Designing a nanobody against a Streptomyces STAS domain

An arginine on one helix of the target, a STAS domain-containing protein from Streptomyces, places a positive charge beside a leucine-rich surface where that helix meets the N-terminal strand. All structures and binding effects described here are computed estimates, and none has been checked by experiment.

Target sequence: MLQLIGRRDDLVIAALEGEVDFSTSERVRAAGELLLADCRCLVLDTASLTFIDSSGITALLTLWHRLHQQQGALVLAIPDAALRQRMRYLGLDNILCVTTTLHDALAQAQVLTTAPRPRLLQGEAGPT

Starting nanobody: QVQLQESGGGLVQAGGSLRLSCAASGNTSRILAYGWYRQAPGKERELVASILSSGGTNYADSVKGRFTISRDNAKNTVYLQMNSLKPEDTAVYYCAAGVRVILDGGGVTFDDGTYWGQGTQVTVSS

Predicted starting complex, target first:
Amino acid sequence: MLQLIGRRDDLVIAALEGEVDFSTSERVRAAGELLLADCRCLVLDTASLTFIDSSGITALLTLWHRLHQQQGALVLAIPDAALRQRMRYLGLDNILCVTTTLHDALAQAQVLTTAPRPRLLQGEAGPT
Amino acid sequence: QVQLQESGGGLVQAGGSLRLSCAASGNTSRILAYGWYRQAPGKERELVASILSSGGTNYADSVKGRFTISRDNAKNTVYLQMNSLKPEDTAVYYCAAGVRVILDGGGVTFDDGTYWGQGTQVTVSS
Repeated sequence: MLQLIGRRDDLVIAALEGEVDFSTSERVRAAGELLLADCRCLVLDTASLTFIDSSGITALLTLWHRLHQQQGALVLAIPDAALRQRMRYLGLDNILCVTTTLHDALAQAQVLTTAPRPRLLQGEAGPT
Repeated sequence: QVQLQESGGGLVQAGGSLRLSCAASGNTSRILAYGWYRQAPGKERELVASILSSGGTNYADSVKGRFTISRDNAKNTVYLQMNSLKPEDTAVYYCAAGVRVILDGGGVTFDDGTYWGQGTQVTVSS
């Protein structure tokens, strides 16, 4: 389930709570789409997320895609280390902005909402 | 603390229109959504329309296409434009303001921390 917990200008803050799986993921996706009007950055706090599977991750990627189409960003605060590791295994940390804490997610969202985001620079390889 | 003052209710013939207003005062900066509820005699209070701080709106199926919720941020006022009114729209209409809202699919739920107005009567005669 998705709970709207804050808004600052075009930054929207919501909590993702409970289980997000095949039986719930479409409802979570549809709820998330309600937040995207006039939204440049959506921050999801996952501190109360108890379970997420591939259906749930697909729902998050769908929301990311819609934000991306409007030059926006999705930032995930993921305090659960196992879930952060899973995001890395799936390569999703290269697509989504992932932080450990909500505080860091909000700091990152502030940077993303105050700076231009050139489309042509996305996907540029870093120094590795 | 938030205070909500409703106005615009009254008696109207079927097919007519009314516009309800809800003026919000006090510490309104933390409000994330406004809603209009209604309660007919002997029935449970039901959500009629809601508007999120992001601008998203939602309507009960029974009022889609007839009712429009809107907001004037400069006046801290929320409106419900009610067109093509029917006798079954007769109810007390309540303004709600939420500092936290639950989203589940297309549905919006205001929780225990919700501020409520006193209500305004709408009566639609046949």

Numbering runs sequentially along each chain, not by an antibody scheme. In the starting model, the binder's CDR3 pairs its backbone with the target strand, V101 with target L4 and L103 with target L2, while binder D104 forms a salt bridge with that arginine, R27. CDR2 meets target R7, L34 and L35, and L32 of CDR1 rests against target L4, I5 and G6. Every mutation is in the binder, and each mutant is compared with the working design, the best so far.

1. What follows from L to K at position 52 in CDR2, with R to E at position 100 in CDR3? Result: The mutant underperforms in silico and is dropped. Binder L52 lies against target L34, and R100 against target Q3, but the mutant cannot be placed reliably. A charge beside a leucine may be costly, as may the charge reversal at position 100.

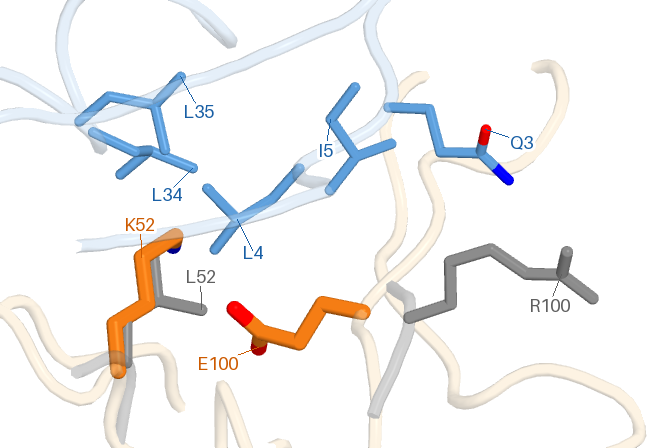
L to K at position 52 and R to E at position 100 are overlaid on the earlier pose, with old side chains gray, new ones orange and target Q3, L4, I5, L34 and L35 blue. These views use one predicted model apiece and draw its polar contacts as dashes; some don't hold up in repeat predictions, and the text doesn't count them.

2. How does the design fare with S to A at position 54 in CDR2 and L to V at position 103 in CDR3? Result: The pair is predicted to be deleterious, so the starting design stays. Binder S54 hydrogen-bonds to the backbone of target L34, and L103 contacts target A31 and L35. The new arrangement is uncertain, but alanine lacks the hydroxyl and valine has less reach, and either loss could matter.

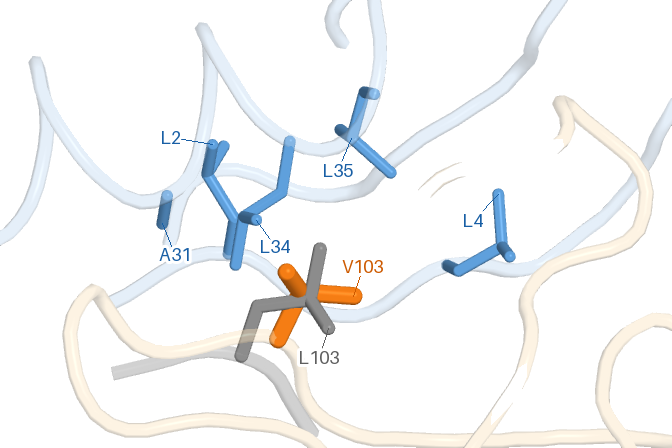
L to V at position 103 is shown with target L2, L4, A31, L34 and L35.

3. What about N to S at position 58 in CDR2 and D to T at position 111 in CDR3? Result: This mutant outperforms the start in silico and becomes the working design. Neither position keeps a steady contact with the target before or after, so the contacts do not explain the gain.

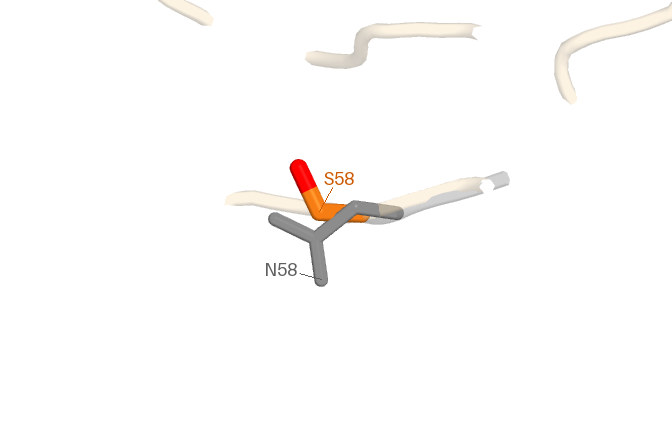
N to S at position 58 is shown with no target residue close enough to draw.

4. Within CDR3, what do I to Y at position 102 and G to Q at position 106 do? Result: They are predicted to be deleterious and are not kept. Y102 retains the isoleucine's contacts with target M1 and Q3 and adds a hydrogen bond to Q3. However, position 106 loses its faint contact with target L34, and binder G105 loses its backbone hydrogen bond with target A31. A disturbance along the loop may outweigh the new bond.

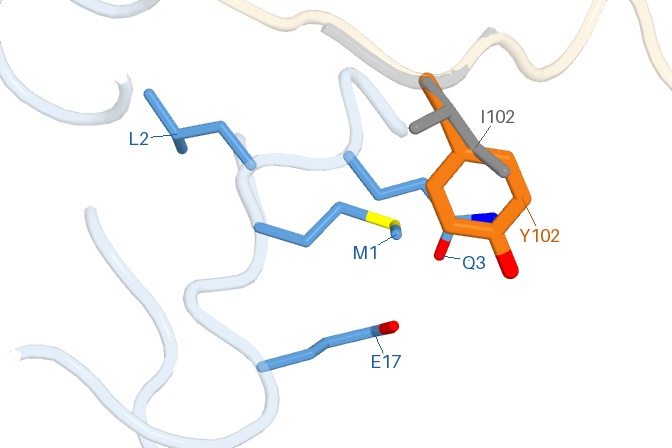
I to Y at position 102 appears beside target M1, L2, Q3 and E17.

5. What happens with V to T at position 101 and D to G at position 104, both in CDR3? Result: The mutant underperforms badly in silico and is discarded. In the working design, V101 sits against target L4 and D104 pairs with target R27. No dependable model of the new complex emerges. Threonine brings a hydroxyl to a nonpolar contact and glycine cannot make the salt bridge, so both are suspects.

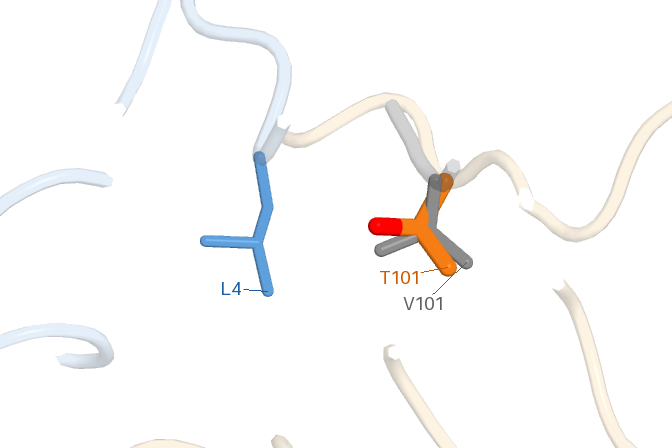
V to T at position 101 is drawn with target L4.

6. How does CDR3 respond to I to R at position 102 and G to D at position 105? Result: The combination is predicted to be strongly deleterious and is rejected. Binder I102 contacts target M1 and Q3, while G105 makes backbone hydrogen bonds with target R27 and A31. The mutant's placement is unresolved. Aspartate may crowd this close approach to the helix, though the new arginine could also contribute.

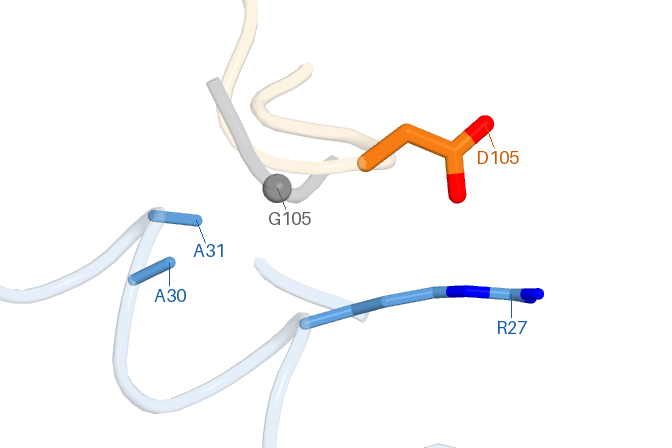
G to D at position 105 is shown near target R27, A30 and A31.

7. What comes of S to V at position 54 and G to T at position 106? Result: The mutant outperforms the working design in silico, and both mutations carry forward. V54 gives up the serine's hydrogen bond to target L34 but keeps contact with L35, reaches target R7 and V12, and gains a backbone hydrogen bond with target D38. T106, like the glycine, only grazes target L34. The richer packing suggests position 54 is responsible, although it is not changed alone.

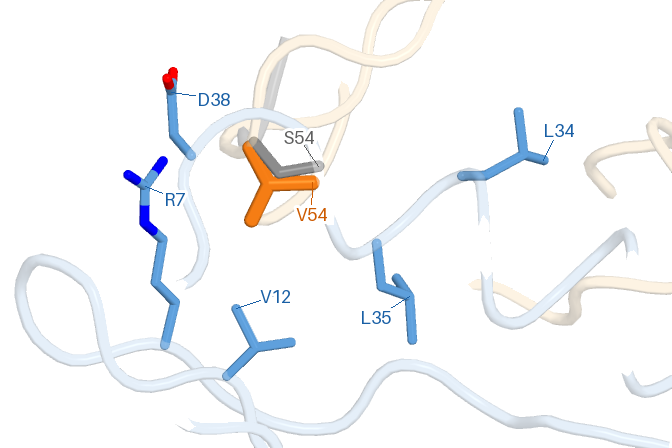
S to V at position 54 appears among target R7, V12, L34, L35 and D38.

8. In CDR2, what is the effect of L to Y at position 52 and G to M at position 56? Result: It is predicted to be severely deleterious, and the working design stands. Binder L52 meets target L34, and G56 brushes target L34 and A37. The mutant has no trustworthy docked position, perhaps because one or both larger side chains lack room near the end of the helix.

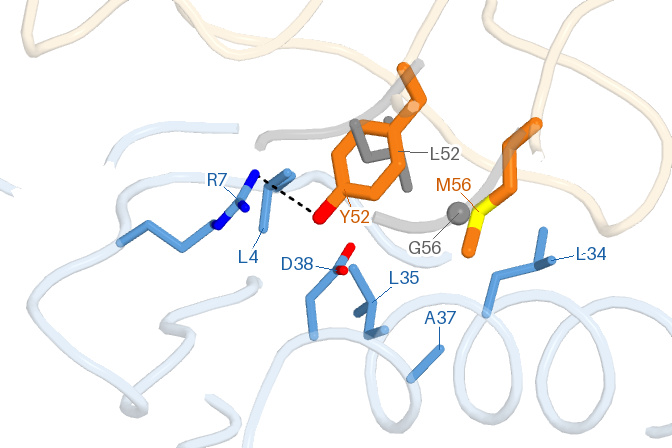
L to Y at position 52 and G to M at position 56 are shown with target L4, R7, L34, L35, A37 and D38.

9. What does G to S at position 105 do alone? Result: This mutant underperforms by a wide margin in silico and is set aside. The glycine's backbone bonds to target R27 and A31, whereas with serine the complex cannot be modelled with confidence. Here the loss belongs to one mutation. As the aspartate in mutant 6 also suggests, the position probably has no space for a side chain, or needs a backbone shape that glycine adopts most easily.

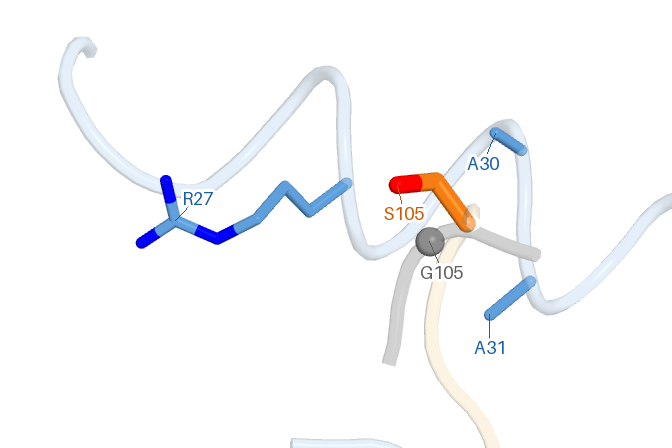
G to S at position 105 is drawn beside target R27, A30 and A31.

10. How does L to Y at position 52 fare alongside V to I at position 54? Result: The pair is predicted to be strongly deleterious, and neither is kept. Binder L52 and V54 cover neighboring target residues, L34 and L35, and the mutant's contacts cannot be assigned. Added bulk may push CDR2 away. Tyrosine also appears in mutant 8, but never alone.

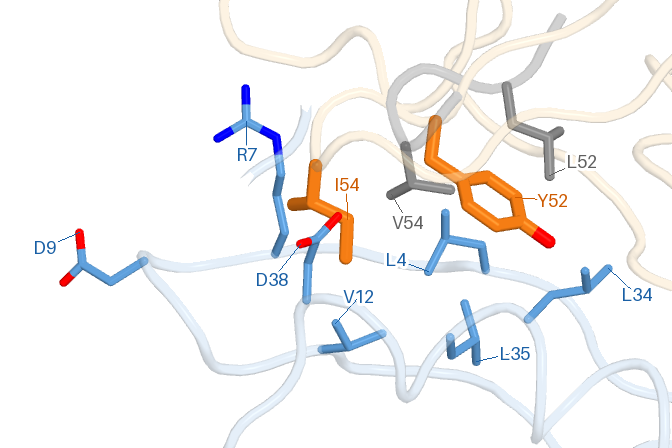
L to Y at position 52 and V to I at position 54 appear with target L4, R7, D9, V12, L34, L35 and D38.

11. What if V to I at position 54 accompanies L to W at position 103? Result: In silico, the mutant greatly underperforms the working design, which remains. Binder V54 and L103 both touch target L35, from different loops. No reliable arrangement is found for their replacements, and overfilling the space around that leucine is a plausible cause.

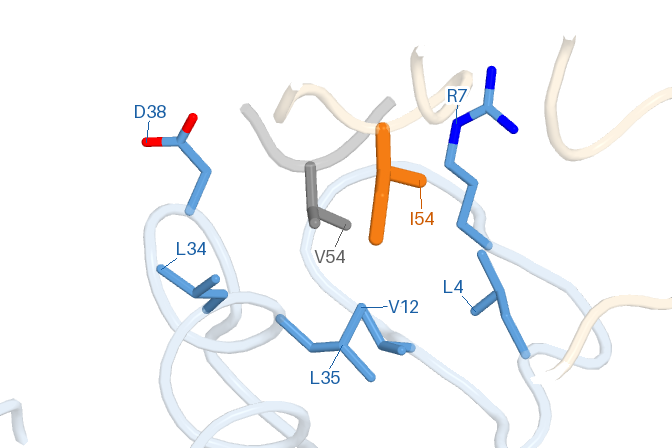
V to I at position 54 is shown among target L4, R7, V12, L34, L35 and D38.

12. And what of V to A at position 54 with L to V at position 103? Result: These are predicted to be highly deleterious and are dropped. The binding geometry is again uncertain. Shorter side chains may leave target V12 and L35 poorly covered, which would also fit mutant 2, where the same alanine and valine appear together.

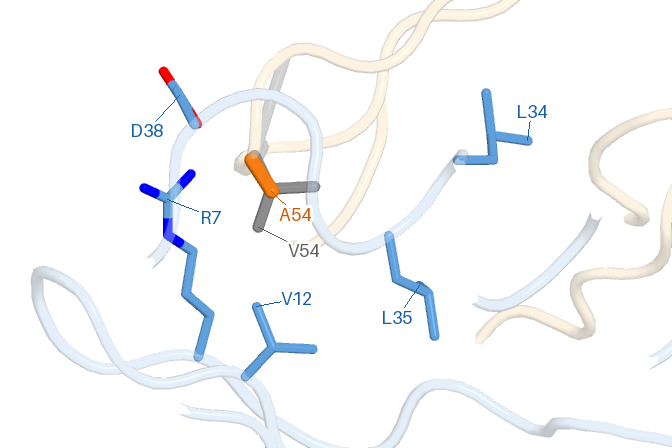
V to A at position 54 is drawn with target R7, V12, L34, L35 and D38.

13. What follows from S to A at position 53 in CDR2 and L to I at position 103? Result: The mutant underperforms in silico and is not adopted. A53 keeps the backbone hydrogen bond to target R7 and also leans against that residue. I103 keeps the backbone bond with target L2 and contacts target A31 as well as L35. Nothing is visibly lost, so the contacts leave this outcome unexplained.

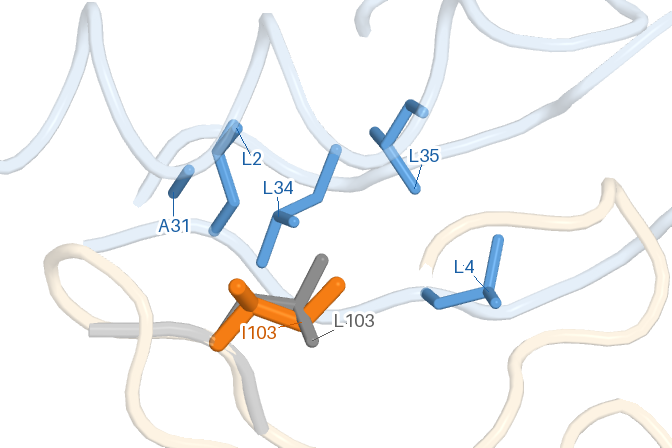
L to I at position 103 appears beside target L2, L4, A31, L34 and L35.

14. What does V to T at position 54 do alone? Result: It is predicted to be beneficial and joins the working design. T54 keeps the valine's contacts with target V12 and L35 and its backbone bond with target D38. It loses contact with target R7 but restores the hydrogen bond that serine makes to the backbone of target L34. Threonine probably suits this spot because it combines valine's branched shape with a hydroxyl, useful at a helix end where backbone carbonyls often lack partners.

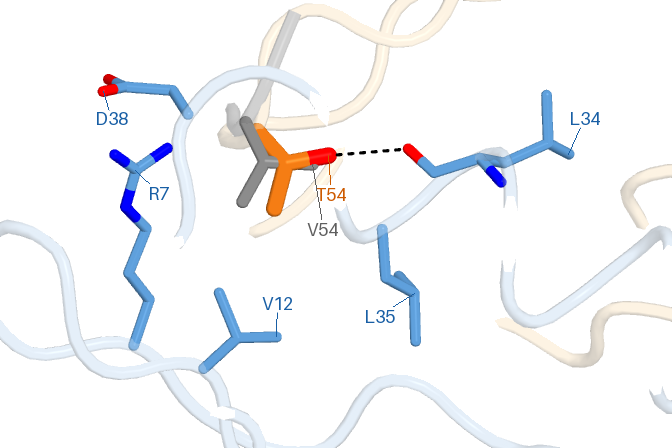
V to T at position 54 is shown among target R7, V12, L34, L35 and D38.

15. How do T to I at position 28 in CDR1 and G to A at position 98 in CDR3 affect the design? Result: They are predicted to be about neutral and are not carried forward. Neither the old nor the new residues engage the target steadily, which is consistent with little change.

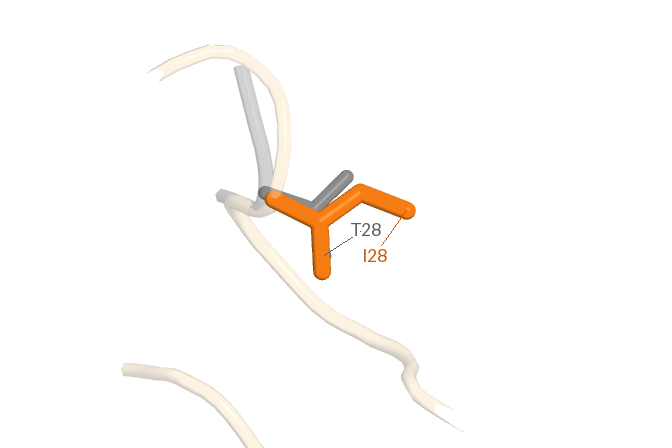
T to I at position 28 is shown with no target residue near enough to include.

16. What happens with R to T at position 100 and V to Y at position 101? Result: The mutant underperforms sharply in silico and is rejected. In the working design, R100 hydrogen-bonds to target Q3 and lies along Q3 and I5, while V101 pairs with target L4. The mutant cannot be positioned with any certainty. Threonine may be too short to replace the arginine, or tyrosine too large for the strands to pair.

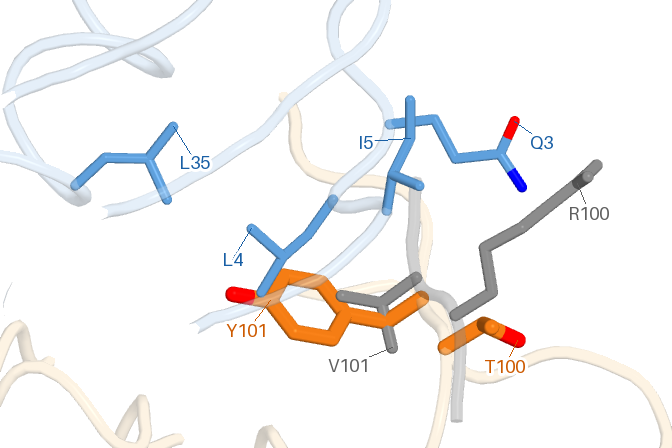
R to T at position 100 and V to Y at position 101 appear with target Q3, L4, I5 and L35.

The best design overall is mutant 14. Relative to the start, it carries S to T at position 54, N to S at position 58, G to T at position 106 and D to T at position 111. It far outperforms the start in silico, although its modelled interface is only moderately certain.

Final nanobody: QVQLQESGGGLVQAGGSLRLSCAASGNTSRILAYGWYRQAPGKERELVASILSTGGTSYADSVKGRFTISRDNAKNTVYLQMNSLKPEDTAVYYCAAGVRVILDGTGVTFTDGTYWGQGTQVTVSS

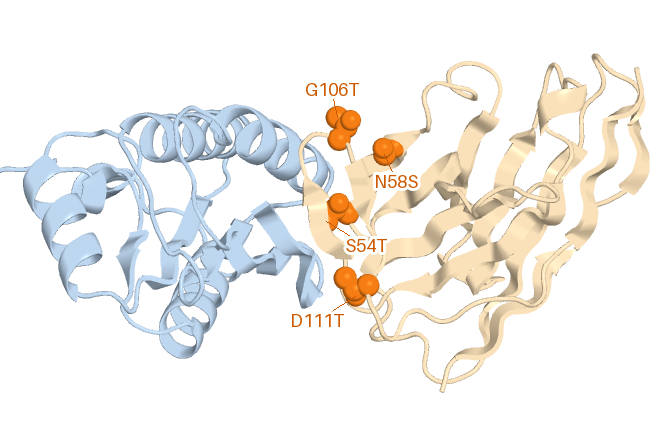
The whole final complex shows the target in pale blue, the binder in pale orange and side chains that differ from the start as orange spheres.

Against this target, the predictions favor a CDR3 that follows the N-terminal strand and approaches the helix closely. Binder R100, V101, I102 and L103 cover target M1 through I5, with a long hydrogen-bonding side chain at position 100 and medium-sized aliphatic ones after it. Binder D104 supplies the acid for target R27, and position 105 is best left as glycine. In CDR2, the predictions favor leucine at position 52 against target L34, and at position 54 a threonine that both packs and hydrogen-bonds.

The evidence is most direct for positions 54 and 105, since the other preferences rest on paired mutations. The changes predicted to be worth avoiding are a side chain at position 105, large aromatics at positions 52, 101 or 103, a charge at position 52, and removal of the acid at position 104.